Q: The target is a LexA repressor DNA-binding domain-containing protein from Actinomycetes: MALLNGAQGRDEVPHVREIYAEEKRRRDVQRQRAAQRRQRAGELADEHAEASREYVARVWAETGEGPTWRELASALGVEGPLASAMIDTLHRRGVLTSTKEPRSLAVTPGPADDE

The starting antibody Fv, numbered sequentially along each chain, is: VH: EVQLVQSGAEVKKPGASVKVSCKASGYTSDILFSYWVRQAPGQGLEWIGEINLNSGDTNFNEKFKSRATLTVDTSTSTAYLELSSLRSEDTAVYYCARNNAEYYWGQGTLVTVSS VL: DIQMTQSPSSLSASVGDRVTITCKASQNIKSVVAWFQQKPGKAPKGLIYSGSNLQSGVPSRFSGSGSGTDFTLTISSLQPEDFATYYCQQNYDLPITFGQGTKVEIK

The two are predicted to dock like this:
Amino acid sequence: MALLNGAQGRDEVPHVREIYAEEKRRRDVQRQRAAQRRQRAGELADEHAEASREYVARVWAETGEGPTWRELASALGVEGPLASAMIDTLHRRGVLTSTKEPRSLAVTPGPADDE
Amino acid sequence: EVQLVQSGAEVKKPGASVKVSCKASGYTSDILFSYWVRQAPGQGLEWIGEINLNSGDTNFNEKFKSRATLTVDTSTSTAYLELSSLRSEDTAVYYCARNNAEYYWGQGTLVTVSS
Amino acid sequence: DIQMTQSPSSLSASVGDRVTITCKASQNIKSVVAWFQQKPGKAPKGLIYSGSNLQSGVPSRFSGSGSGTDFTLTISSLQPEDFATYYCQQNYDLPITFGQGTKVEIK
Repeated sequence: MALLNGAQGRDEVPHVREIYAEEKRRRDVQRQRAAQRRQRAGELADEHAEASREYVARVWAETGEGPTWRELASALGVEGPLASAMIDTLHRRGVLTSTKEPRSLAVTPGPADDE
Repeated sequence: EVQLVQSGAEVKKPGASVKVSCKASGYTSDILFSYWVRQAPGQGLEWIGEINLNSGDTNFNEKFKSRATLTVDTSTSTAYLELSSLRSEDTAVYYCARNNAEYYWGQGTLVTVSS
Repeated sequence: DIQMTQSPSSLSASVGDRVTITCKASQNIKSVVAWFQQKPGKAPKGLIYSGSNLQSGVPSRFSGSGSGTDFTLTISSLQPEDFATYYCQQNYDLPITFGQGTKVEIK
């Protein structure tokens, strides 16, 4: 937040401090909620990593393309924004890969790929 | 092969902003995440944040969250990091990286913040 | 935050030596570790992803092993172009964090 007048800005300390204190409290709550969501997504990714591999591989074998993110989430019983966070975590951890193409969700290949 | 080419070096004064670009070329359909790392002179690597290229969702190191913005222009395959309210301790080489299992790095952009 | 601790911080070795660099995570991160090589004035280069997978174009003398908290990068027969600083990285939980680096120098 920029102050317009240097001398007046210096003398406004108590009022400005209250504004900053309120903003800090709001940021702290949002920070805590975000951390809890990331932690839960990490736990779900751990819990569902193998099921995700199995389901995604099965969809590929049966149809020749990947499931949607929604189809994977439904198969795993994970709902809403937490499902998206979990699937992002599975990508980040190298469990799943995808491209910009529809139905591109796939199991990350290893050095000795199971064709 | 993926190649990442970053914008040129920047010299900034404290309080200014910098915007670093990172253009990807080569086969990019397999790359899901773009992330940014910095390295202060003689120091190690510090993660700034990431953007999911499919969803546009971002995650930040809390240290930078209030000052960093990550964007992507998919039509030009270019990712951007903007860092505001620069301080002398922000002097570093800034790297973009992309991964979808394998990791690819840009050549780095030196940002110098001095009076 | 997950801390990654590398050892040693530096080492001296001769061409042909077997070099081992270790990285310890402050908590179980499964195998979600990557290894990078960085030469002075250059960007990092990917070597190993997901603990043990060799990145395309990386010589087979590089290998990664370990799971849980203890991880190892091995160079089976050091070559002149391998003198560099090596970093491990965890990508298990955010924020992404790196080890402090291991400088491999010519003896």

A: All structures and binding effects here are computed, and confirming them would take experiments.

Q: Does the VH Asn100Ala variant bind less well than the starting baseline?

A: Yes, it is predicted to bind less well. Asn100, in CDR-H3, rests against target Thr97 and hydrogen-bonds to the Ser98 backbone. Alanine's side chain cannot form that bond, which may explain the loss, though the variant has no reliable pose.

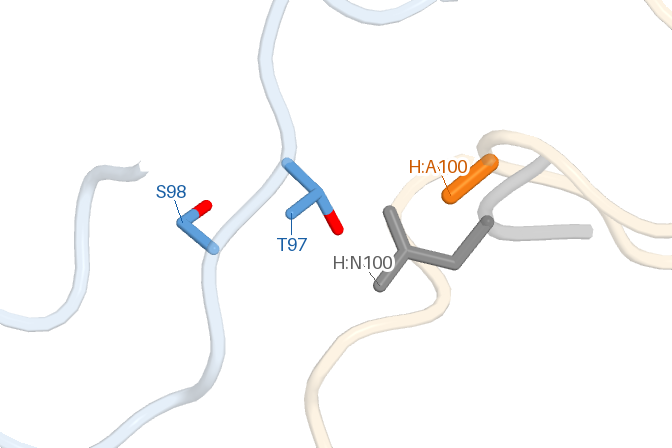
VH Asn100Ala beside target Thr97 and Ser98, with the old side chain gray, the new one orange and target residues blue. In every panel, a dashed line is a polar contact in that particular model; the text follows the consensus of the predictions, so the two can differ.

Q: Is VL Tyr92Lys + Leu94Glu worth making?

A: Probably not; binding is predicted to fall sharply. In CDR-L3, Tyr92 hydrogen-bonds to target Asp46 and lies against Asp46 and Arg93, while Leu94 meets target Arg38 and Arg92. The new charges look complementary but may replace that packing poorly. Their placement is uncertain.

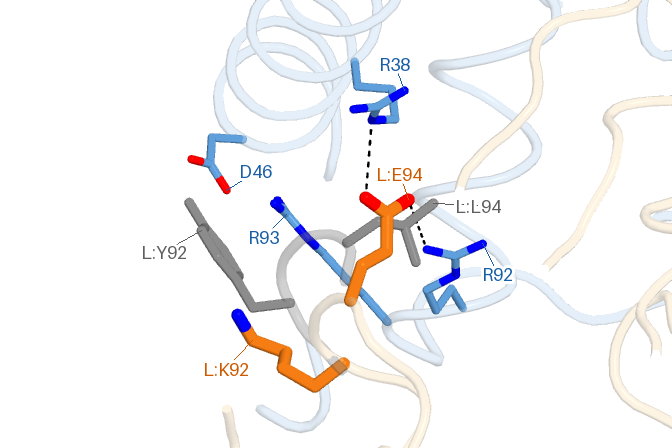
VL Tyr92Lys + Leu94Glu with target Arg38, Asp46, Arg92 and Arg93.

Q: Should I expect VH Ile31Gly to leave binding intact, or change it?

A: Expect a change for the better, so this becomes the baseline. Neither residue at this CDR-H1 position touches the target consistently in this round, so contacts don't explain the gain. Glycine might let the loop settle more easily.

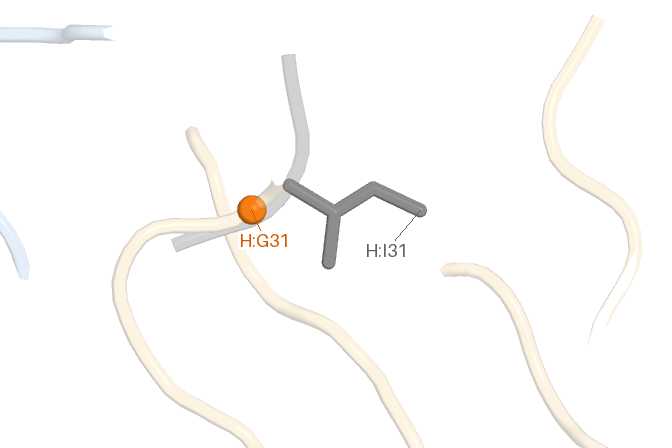
VH Ile31Gly, with no target residue near enough to show.

Q: Does VH Asn59Ser + VL Leu94Val bind less well than the baseline?

A: Yes, modelled binding is weaker. In CDR-H2, Asn59 only grazes target Arg38 and Arg92, whereas serine hydrogen-bonds to Arg38. The shorter VL Val94 keeps Arg38 but loses Arg92. The pose shifts: CDR-H1 gains hydrogen bonds, but VH Leu32 leaves target Trp69 and His91, and VL Asp93 loses its salt bridge to target Arg93. Those losses may outweigh the gains.

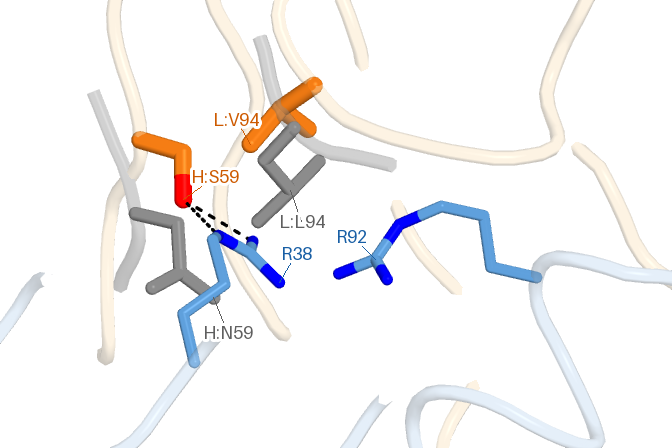
VH Asn59Ser + VL Leu94Val with target Arg38 and Arg92.

Q: I'm thinking about VH Phe33His. Worth it?

A: Probably not; a large drop is predicted. In CDR-H1, Phe33 lies against target Asp88 and Arg92. Histidine adds a hydrogen bond to Asp88 but loses Arg92. The binder also moves, bringing VH Glu50 near the like-charged Asp88 and breaking VL Asp93's salt bridge, both plausible costs.

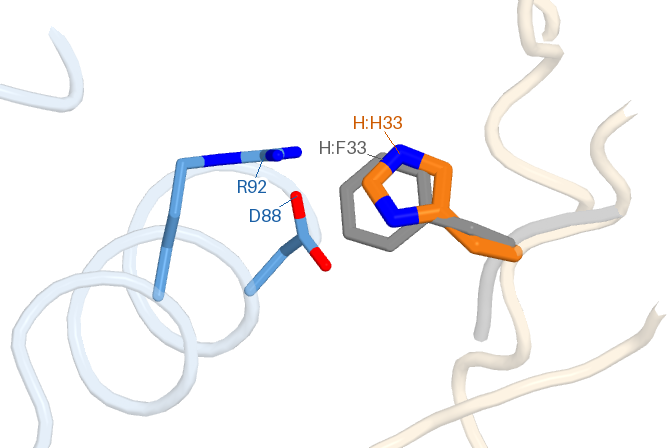
VH Phe33His near target Asp88 and Arg92, with the old binder laid onto the new pose.

Q: Would VH Asn99Arg + VL Tyr92Gly leave binding intact, or change it?

A: Change it, much for the worse, by prediction. Asn99 in CDR-H3 only brushes target His91 and Arg92. No dependable pose emerges, but arginine could repel Arg92, and glycine removes the ring that meets target Asp46 and Arg93.

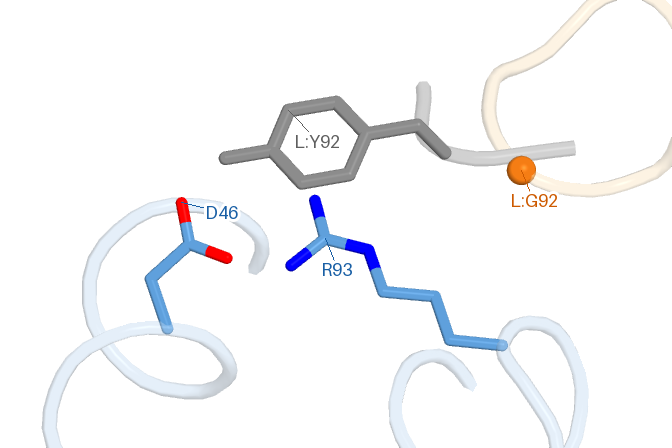
VL Tyr92Gly with target Asp46 and Arg93.

Q: Does VH Asp57Tyr bind less well than the baseline?

A: Yes, far less well, as computed. Asp57 in CDR-H2 sits near target Asp88, so removing its charge might seem helpful. The contacts don't explain the drop, and the variant cannot be placed confidently.

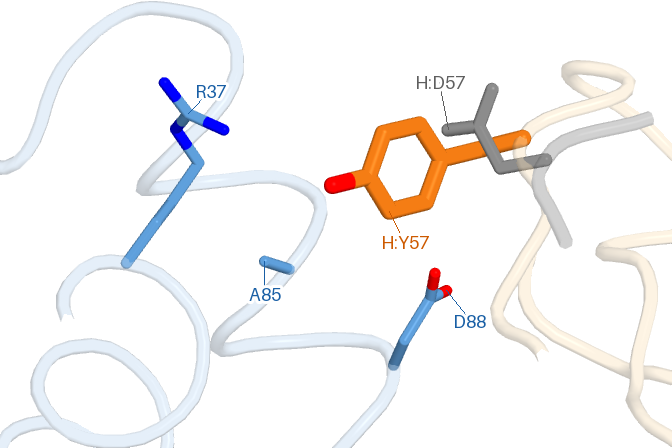
VH Asp57Tyr with target Arg37, Ala85 and Asp88.

Q: How about VL Tyr92Gly + Asp93Tyr? Worth it?

A: Probably not; predicted binding falls steeply. The pair removes Tyr92's ring and neighboring Asp93's salt bridge to target Arg93. A tyrosine one position along apparently cannot compensate, though the new geometry is unresolved.

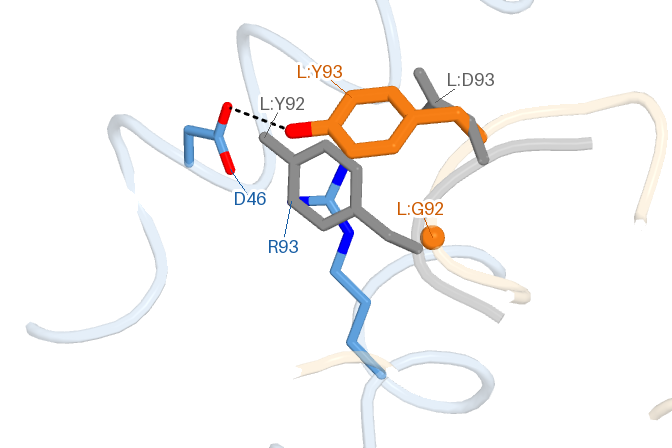
VL Tyr92Gly + Asp93Tyr with target Asp46 and Arg93.

Q: Should I expect VH Asn52Tyr to preserve binding, or change it?

A: Expect about the same binding, so the baseline stays. This CDR-H2 position trades a hydrogen bond to target Asp88 for packing against it. VL Tyr92 gains a backbone hydrogen bond to target Arg92, while VH Phe33 loses target Asp88 and VL Leu94 loses target Arg38. These exchanges may cancel out.

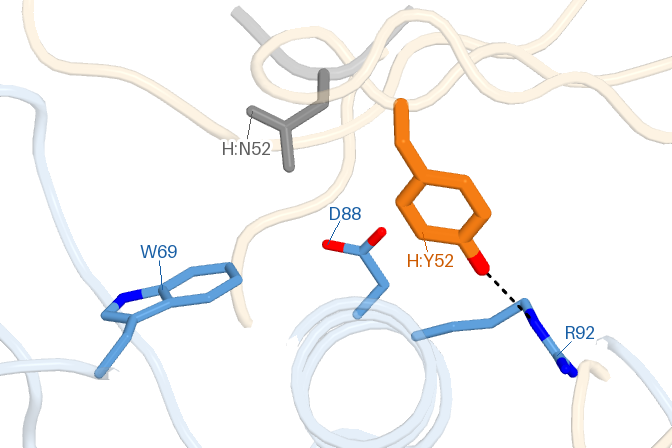
VH Asn52Tyr with target Trp69, Asp88 and Arg92.

Q: Does VH Ala101Tyr + VL Asp93Tyr bind less well than the baseline?

A: Yes, weaker binding is predicted. In CDR-H3, Ala101 scarcely reaches the target, whereas tyrosine lies against its Thr97, Thr108 and Pro109. However, VL Tyr93 makes no lasting contact, and VL Leu94 loses target Arg38. The added packing may not repay the lost Asp93 salt bridge.

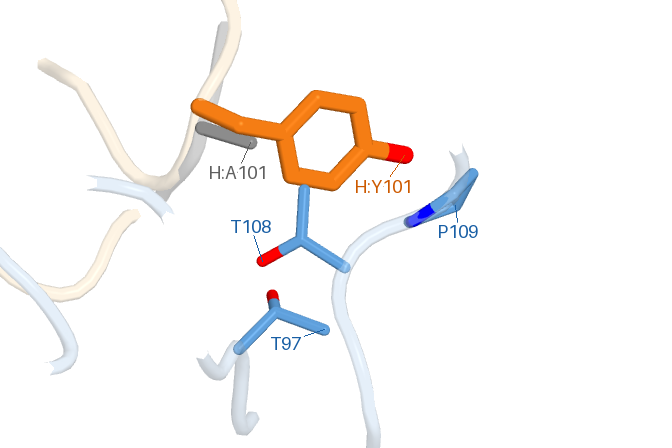
VH Ala101Tyr with target Thr97, Thr108 and Pro109.

Q: Is VH Phe33Glu + VL Leu94Asn worth a try?

A: Probably not; computed binding is far weaker, with no trustworthy pose. Both substitutions replace hydrophobic side chains that rest on target Arg92, and glutamate could also repel target Asp88.

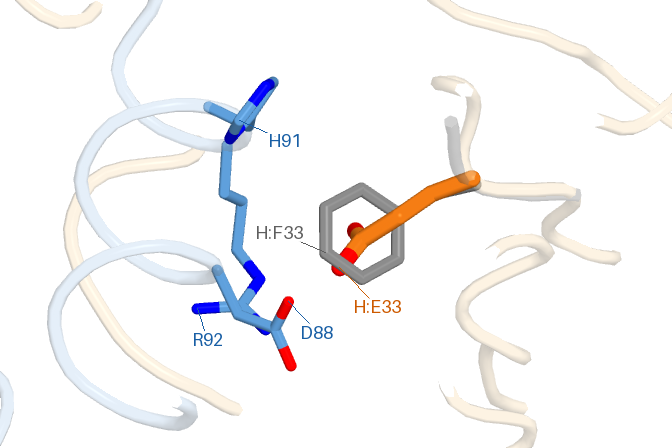
VH Phe33Glu laid onto the earlier design's pose, with target Asp88, His91 and Arg92.

Q: Would VL Tyr92Phe + Leu94Ile leave binding intact, or change it?

A: Change it, with a large predicted loss. Phenylalanine lacks the hydroxyl that presumably bonds to target Asp46, and isoleucine's different branching may fit target Arg38 and Arg92 poorly. The pose is uncertain, and either substitution could be responsible.

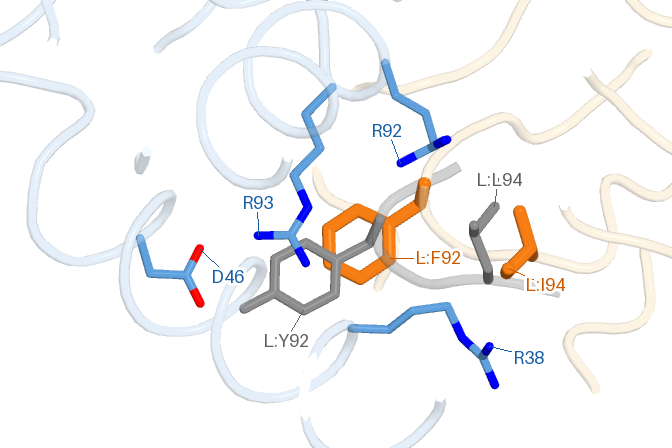
VL Tyr92Phe + Leu94Ile with target Arg38, Asp46, Arg92 and Arg93.

Q: Does VL Tyr49Ile + Leu94Asp bind less well than the baseline?

A: Yes, much less well in the prediction, which settles on no clear pose. Framework Tyr49 only skims target Thr108 and Pro109. Leu94's neighbors, target Arg38 and Arg92, may favor leucine's shape over an opposite charge, but this pair doesn't isolate that effect.

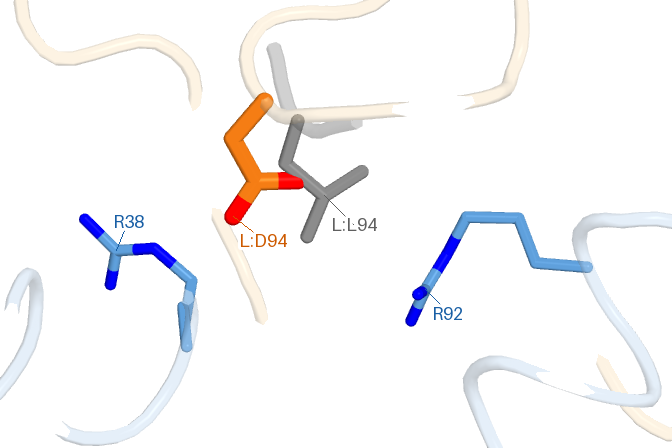
VL Leu94Asp laid onto the earlier design's pose, with target Arg38 and Arg92.

Q: I'm considering VH Asn100Thr + VL Tyr92Asp. Worth it?

A: Probably not; a steep fall is expected. VL Asp92 forms a salt bridge with target Arg93 but gives up tyrosine's packing and its bond to target Asp46. VH Thr100 loses the hold on target Thr97 and Ser98. The pose shifts, bringing VL Lys30 near the like-charged Arg93. The new bridge seems insufficient compensation.

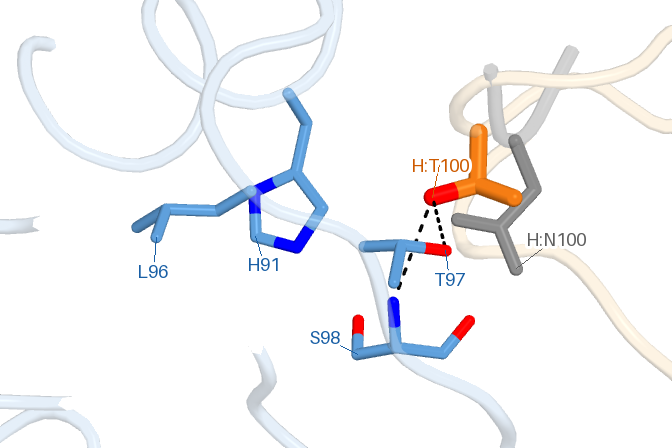
VH Asn100Thr with target His91, Leu96, Thr97 and Ser98.

Q: Should I expect VH Phe33His + VL Asn91Arg to leave binding intact, or change it?

A: Expect a change for the better; both join the baseline. His33 hydrogen-bonds to target Asp88 and now keeps phenylalanine's contact with Arg92. In CDR-L3, Arg91 retains asparagine's bond to the target Arg92 backbone and adds packing there. Since His33 alone fares much worse, Arg91 appears to rescue it, perhaps by steadying Arg92. Arg91 alone is untested.

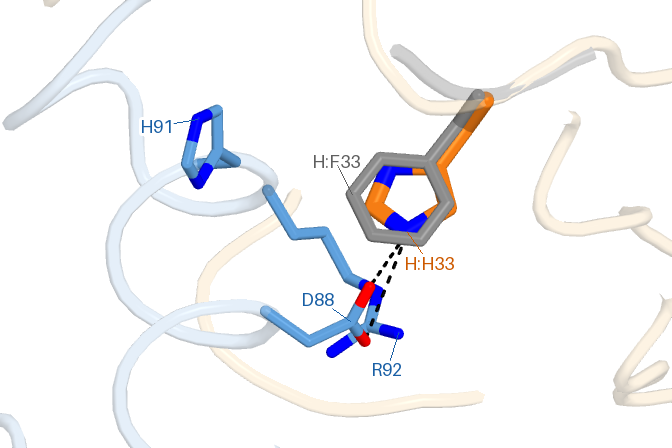
VH Phe33His with target Asp88, His91 and Arg92.

Q: Does VH Asn54Gln + VL Tyr49Asn bind less well than this baseline?

A: No, it is predicted to bind better, and both are kept. In CDR-H2, Asn54 has no stable contact, while the longer glutamine hydrogen-bonds to the target Thr99 backbone. VL Asn49 gives up tyrosine's faint contacts, and VL Asn53 leaves target Pro111. The added reach may help, but neither substitution is tested separately.

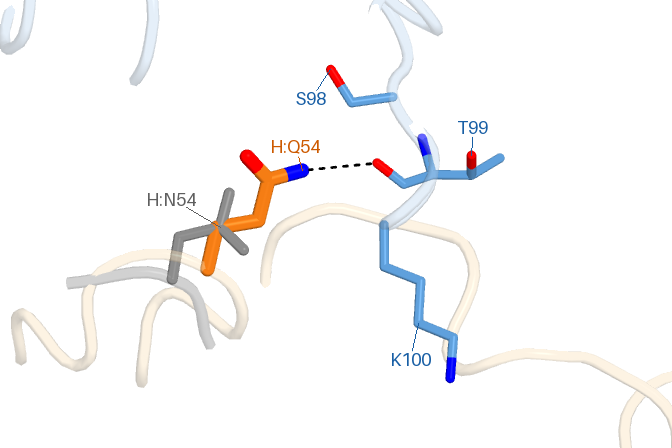
VH Asn54Gln with target Ser98, Thr99 and Lys100.

Q: Is VH Asn52Ser worth making?

A: Probably not; binding is predicted to fall. Serine hardly reaches target Asp88, losing asparagine's hydrogen bond, and VH Asp30 and Gln54 lose target Thr99. Since tyrosine is tolerated on an earlier baseline, this position may need enough length to engage Asp88, by either bonding or packing.

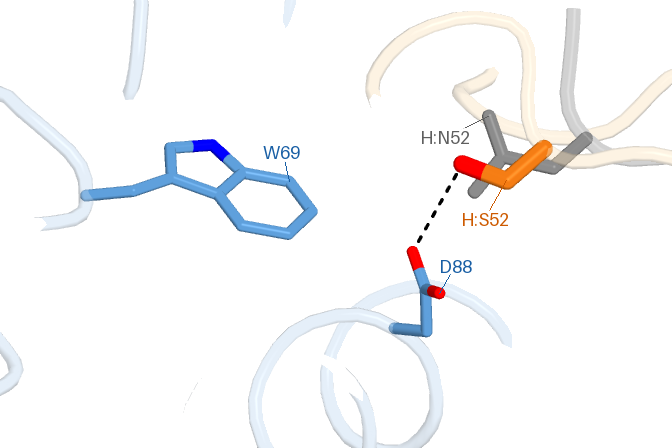
VH Asn52Ser with target Trp69 and Asp88.

Q: Which design is best overall?

A: The one carrying VH Ile31Gly + Phe33His + Asn54Gln and VL Tyr49Asn + Asn91Arg. It is predicted to bind far better than the start, with moderate confidence in its interface: VH: EVQLVQSGAEVKKPGASVKVSCKASGYTSDGLHSYWVRQAPGQGLEWIGEINLQSGDTNFNEKFKSRATLTVDTSTSTAYLELSSLRSEDTAVYYCARNNAEYYWGQGTLVTVSS VL: DIQMTQSPSSLSASVGDRVTITCKASQNIKSVVAWFQQKPGKAPKGLINSGSNLQSGVPSRFSGSGSGTDFTLTISSLQPEDFATYYCQQRYDLPITFGQGTKVEIK

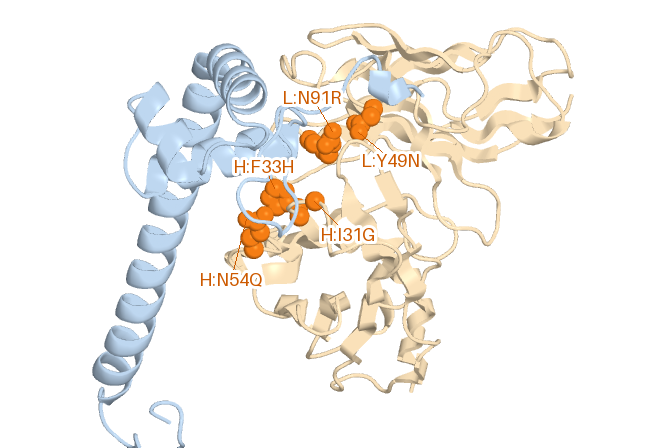
The whole final complex, target pale blue and binder pale orange, with side chains that differ from the start as orange spheres.

Q: What does this target want from a binder?

A: The predictions favor packing combined with polar bonds around target Asp88, Arg92 and Arg93. VH His33, paired with VL Arg91, rests on Arg92, where VH Glu50 supplies a salt bridge and VL Leu94 adds hydrophobic contact. VH His33 and Asn52 hydrogen-bond to Asp88. Arg93 suits the aromatic VL Tyr92, which also bonds to target Asp46, and the acidic VL Asp93.

Along the target loop from Thr97 to Thr99, they favor the amides of VH Asn100 and Gln54, alongside VH Gly31, whose backbone bonds to target Ser98 in the final model.

They argue against shortening VH Asn52 or Asn100, putting tyrosine at VH 57, or using VH His33 without VL Arg91. Every variant replacing VL Tyr92, Asp93 or Leu94 also loses predicted binding, though always with a second substitution present. Trading their packing for an apparently matching charge is not favored.